Engineer: The target is chromosome partitioning protein ParA from Roseibacillus persicicus, possibly just one domain: MSSDNLQQEITQLRTDLQNLGEIDDATREELSLLEKRIEDLLDEGNEEETVPEKVISQIEETATNFAVQHPKAEGLLRRIAYALGRMGI

The starting minibinder is: SRERIRETREELIEAAENGDDKKFMETFIELLEAIIEFIEEAAKHEPKEEVRNKMILLVLGLQLIMIYAKSGNPQLLQIGLRLIESAIN

Analyst: All structures and binding effects here are computed predictions, not experimental findings.

Engineer: Binder N53, in helix 3, hydrogen-bonds to the target's M1 backbone and touches its L6. Binder L76, in helix 4, meets target L20. Would N53→I/L76→R impair recognition?

Analyst: Yes, predicted recognition suffers, and no reliable pose emerges. Isoleucine cannot make that side-chain hydrogen bond, and arginine puts charge against a leucine, so either could be responsible.

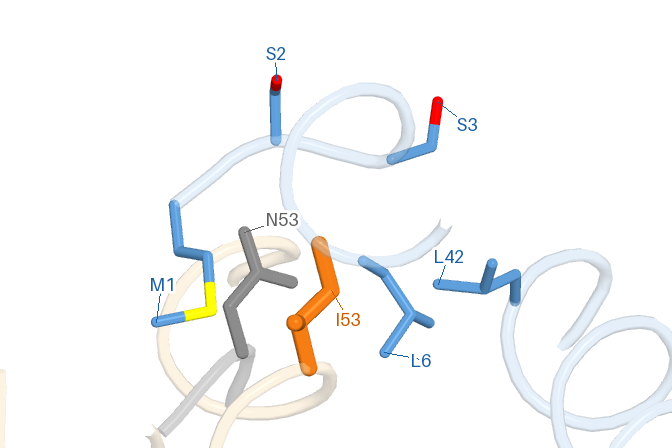
N53→I near target M1, S3 and L6, with the old side chain gray, the new one orange and target residues blue. Only one of the repeated predictions is pictured each time, with dashes for its possible hydrogen bonds; a bond that most other predictions lack is treated as absent in the text.

Engineer: Binder F38, in helix 2, contacts target V55 and I89, while E50, in helix 3, pairs backbones with target M1. Does binding rise after F38→I/E50→K?

Analyst: No, it is predicted to fall, with the pose uncertain. The lost ring or the reversed charge might explain it.

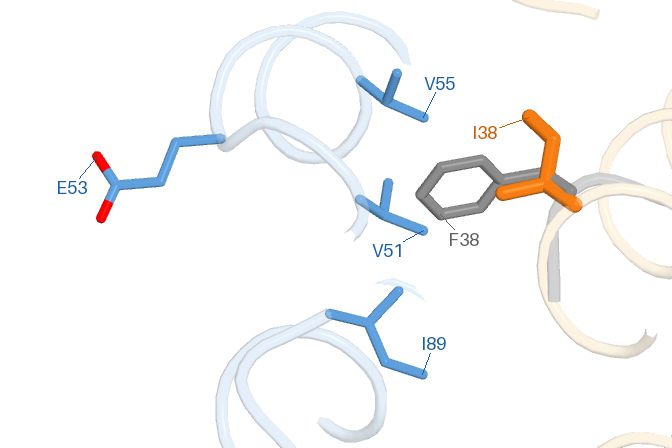
F38→I near target V55 and I89.

Engineer: Binder R6 touches target Q58, F28 meets target A73, L76 and L77, and I88 meets target Y82, A83 and R86. Your verdict on R6→H/F28→L/I88→V: tighter, looser or the same?

Analyst: About the same, as modelled. V88 keeps its neighbors, H6 only grazes Q58 and L28 loses steady contact, suggesting the ring is dispensable in this pose.

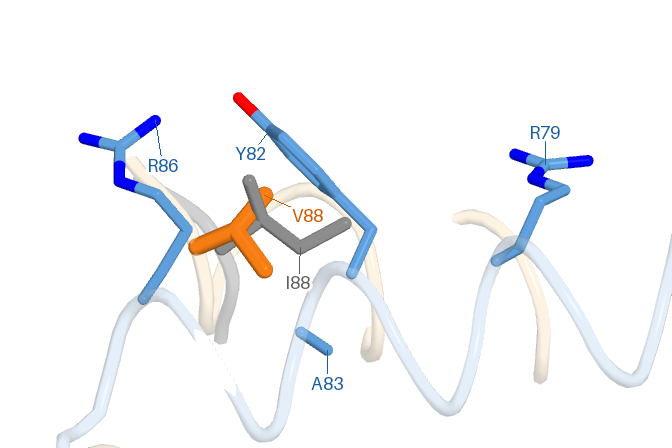
I88→V near target Y82, A83 and R86.

Engineer: Binder A42 brushes target I89, and E49 brushes target M1 and S3. Would A42→S/E49→V impair recognition?

Analyst: No, predicted recognition stays steady. S42 rests against I89, while V49 makes no lasting contact and binder E50 lets go of M1. These contacts may be peripheral.

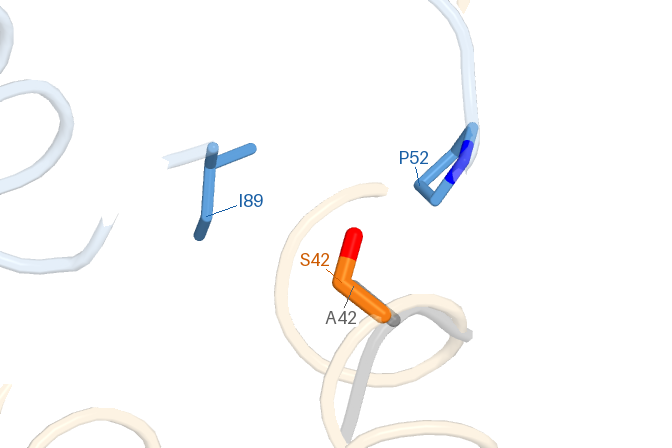
A42→S near target P52 and I89.

Engineer: Binder L12, in helix 1, contacts target F66, and L83, in helix 4, contacts target L13. Does L12→W/L83→W raise binding?

Analyst: No, predicted binding drops, without a dependable pose. Tryptophan may be too bulky at one or both sites.

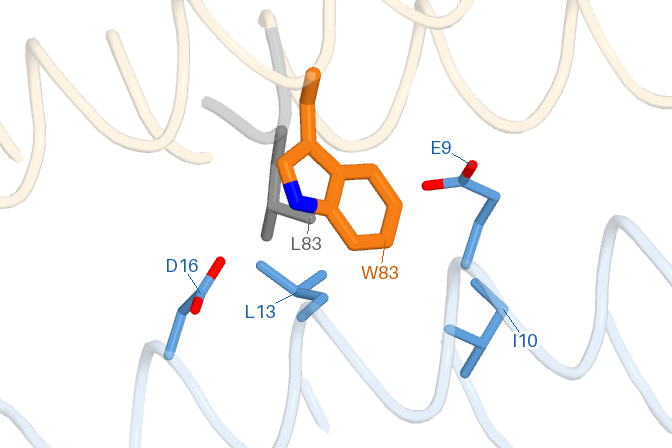
L83→W near target E9, L13 and D16.

Engineer: The binder's loop residue H45 touches target E49 and T50. Is H45→N tighter, looser or the same?

Analyst: Much the same in the prediction. Asparagine hydrogen-bonds to the target's E49 backbone but leaves T50, perhaps an even trade.

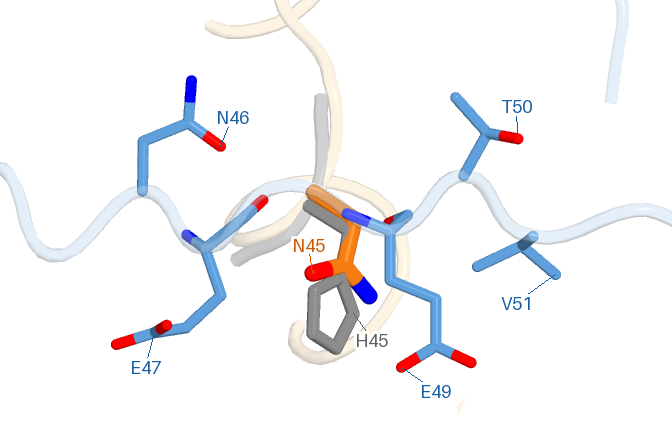
H45→N near target E49 and T50.

Engineer: Binder R2 contacts target E53 and V55, E40 forms a salt bridge with target R37, and I65 meets target L76. Would R2→Y/E40→Y/I65→A impair recognition?

Analyst: No, computed recognition holds. Y2 lies against target K54, V55 and Q58, Y40 against target R37 and L41, and A65 hardly reaches L76. Binder E37 takes over the salt bridge, which may compensate.

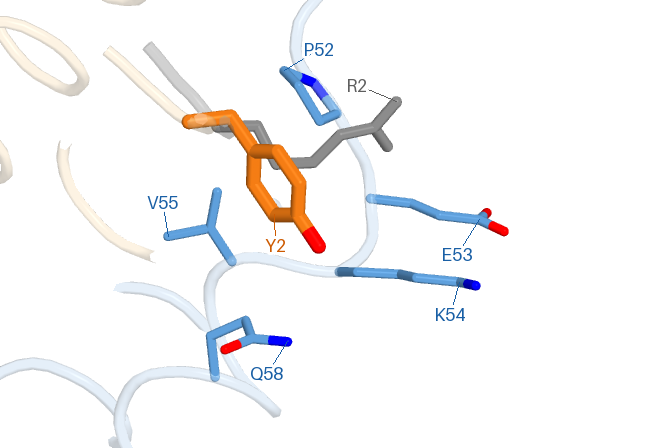
R2→Y near target K54, V55 and Q58.

Engineer: Binder A16, in helix 1, touches target F66, and F38 sits against target V55 and I89. Does A16→N/F38→L raise binding?

Analyst: No, predicted binding stays flat. N16 adds hydrogen bonds with target N65, Q69 and H70, while L38 only skims V55. Gains and losses may cancel, or both may be minor.

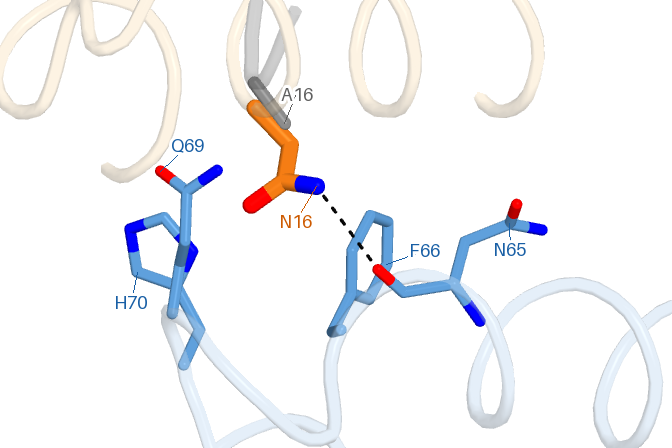
A16→N near target N65, F66, Q69 and H70.

Engineer: Binder I5 touches target V55. In helix 3, L60 meets target I38 and L41, and L62 meets target I80. Your verdict on I5→M/L60→H/L62→N?

Analyst: Looser, by prediction, with no trustworthy pose. Polar groups probably suit these hydrophobic partners poorly, though no replacement is isolated.

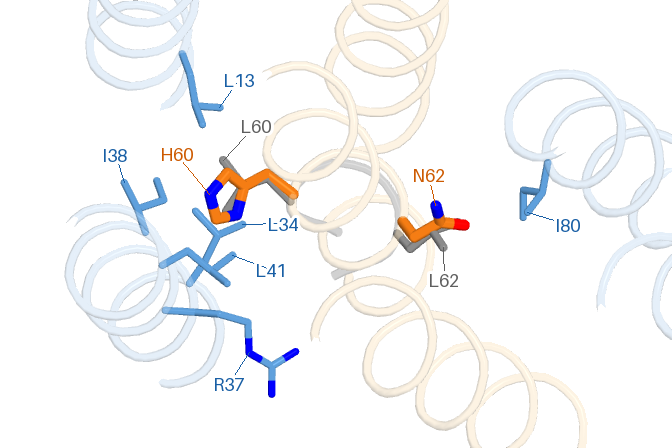
L60→H/L62→N near target I38, L41 and I80.

Engineer: Also in helix 3, binder M55 contacts target I89, and V59 grazes target L41. Would M55→L/V59→T impair recognition?

Analyst: No, predicted recognition improves, and this variant becomes the parent. L55 reaches target M87 as well as I89, T59 still only grazes L41, and binder Q63 gains a hydrogen bond to target R37. Snugger packing may help, but the credit cannot be divided.

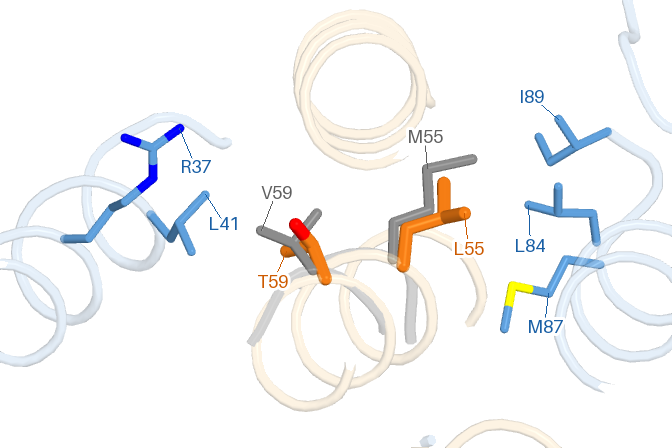
M55→L/V59→T near target L41, M87 and I89.

Engineer: Binder E50 lies against target M1, and I56, further along helix 3, against target L6 and L41. Does E50→R/I56→L raise binding?

Analyst: No, predicted binding falls sharply, and the pose is unresolved. Position 50 again turns positive, but the altered shape at 56 could also matter.

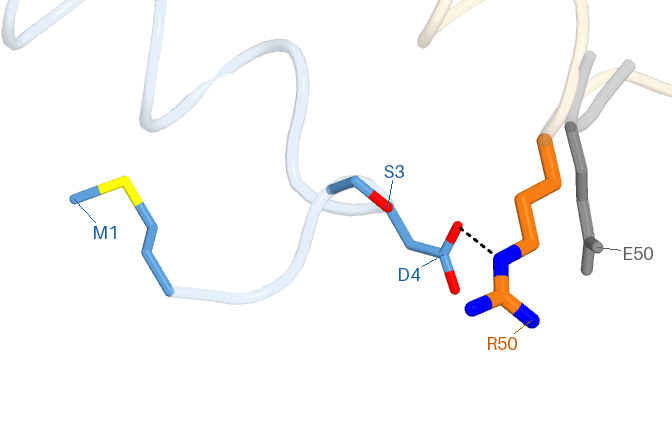
E50→R near target M1, S3 and D4.

Engineer: And I56→L alone, at that contact with target L6 and L41: tighter, looser or the same?

Analyst: About the same, as computed. Leucine keeps L41 and loses L6. That tolerance points to E50→R, alone or in combination, behind the previous drop. Since E50's hydrogen bond uses its backbone, the contacts don't explain why.

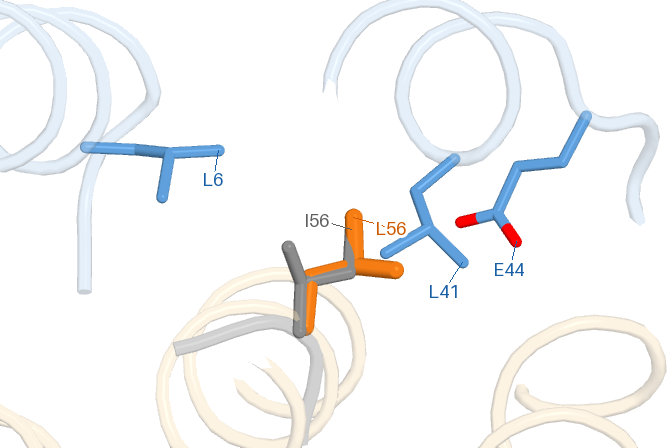
I56→L near target L6 and L41.

Engineer: Binder A43, in helix 2, has no stable target contact. Would A43→E impair recognition?

Analyst: No, predicted recognition improves greatly, making this the parent. E43 forms a salt bridge with target R86 and leans on M87. The pose shifts: binder M25 gains target F66 and H70, while binder R2 and I5 lose contacts. The charge pair plausibly anchors the new arrangement.

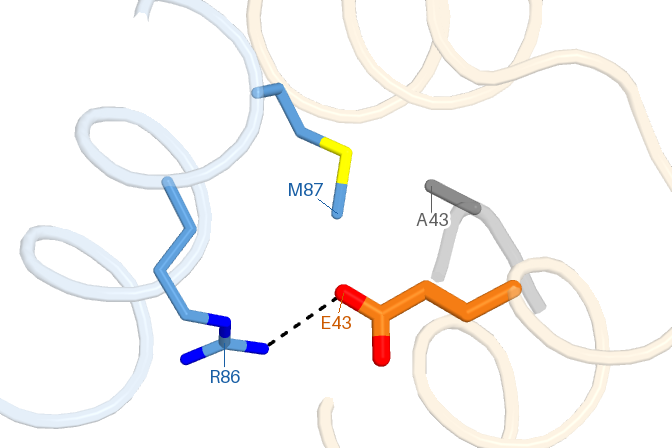
A43→E near target R86 and M87, with the earlier binder overlaid on the new pose.

Engineer: Binder K22, in helix 2, also lacks steady target contact. Does K22→E raise binding?

Analyst: Yes, predicted binding rises, and the replacement is kept. E22 makes no steady contact either, so contacts offer no explanation. Overall charge or helix stability might contribute.

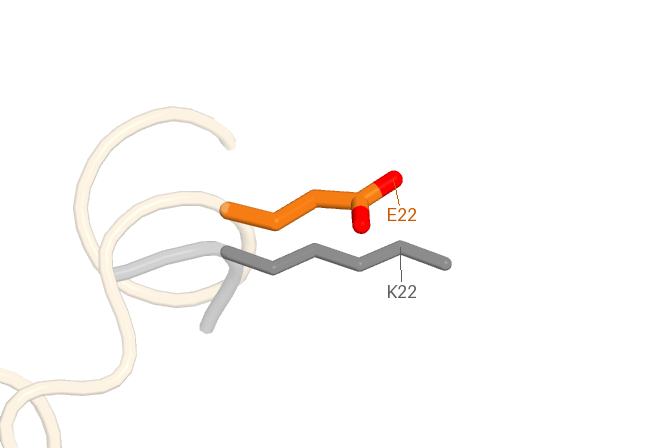
K22→E, with no target residue close enough to draw.

Engineer: Binder I36, in helix 2, now meets target L76, R79 and I80. E49 has no steady partner, and S86 hydrogen-bonds to target E9. Your verdict on I36→L/E49→K/S86→N?

Analyst: Tighter, as modelled, giving a new parent. L36 keeps R79 and I80, K49 brushes target S3, and N86 both hydrogen-bonds to and rests against E9. Binder I39 gains target A83 and L84, so the group may seat helix 2 better.

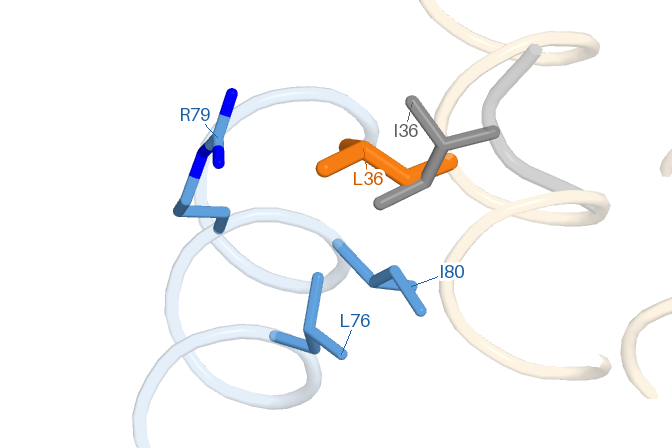
I36→L near target L76, R79 and I80.

Engineer: Binder K49 brushes target S3, E50 contacts target M1, and L83 contacts target L13. Would K49→A/E50→M/L83→I impair recognition?

Analyst: Yes, severely in the prediction. A49 loses contact, M50 only skims target S2, and binder I39 loses A83 and L84, though I83 retains L13. Losing glutamate at 50 is a recurring suspect, even without adding positive charge, but is never isolated.

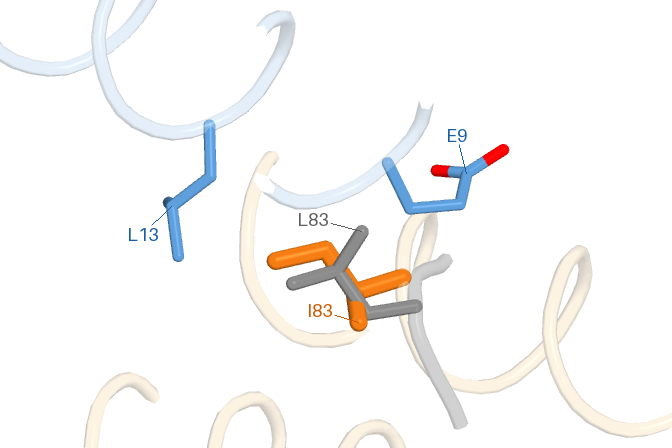
L83→I near target E9 and L13.

Engineer: Which design is best overall?

Analyst: The parent carrying K22→E/I36→L/A43→E/E49→K/M55→L/V59→T/S86→N, predicted to bind far better than the start, with a confident interface: SRERIRETREELIEAAENGDDEKFMETFIELLEAILEFIEEAEKHEPKKEVRNKLILLTLGLQLIMIYAKSGNPQLLQIGLRLIENAIN

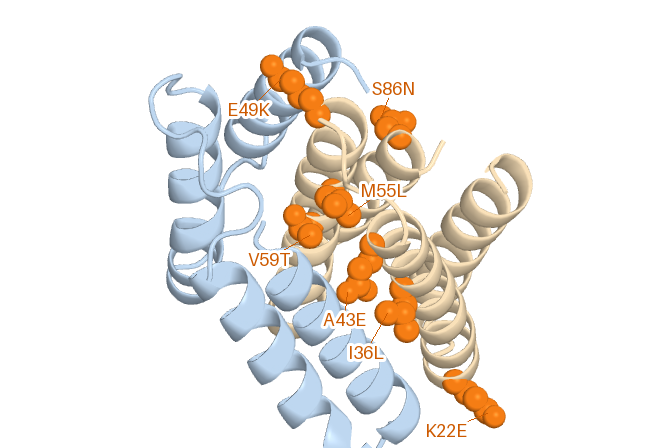
The final complex, with the target pale blue, the binder pale orange and changed side chains as orange spheres.

Engineer: What does this target want from a binder?

Analyst: The predictions favor hydrophobic side chains along helices 2 and 3. Binder M25 and F28 cover target F66, while L32, L36 and I39 follow the target helix from A73 to L84. Binder L55 meets target M87, and I56, L57, L60, L64 and I67 cover the surface containing target L6, L13, L34 and L41. In helix 4, binder L76 and L83 meet target L20 and L13.

Complementary charges border this core. Glutamate at binder position 43, facing target R86, gives the clearest predicted gain, and glutamate at 22 helps without contact. Binder E40, K70 and R82 pair with target R79, E30 and D16 respectively. Polar binder residues N53, T59, Q63 and N86 hydrogen-bond to target M1, R37 and E9.

The predictions argue against replacing binder E50 or N53, placing polar or charged groups at 60, 62 or 76, and putting tryptophan at 12 or 83, though each warning rests on combined replacements.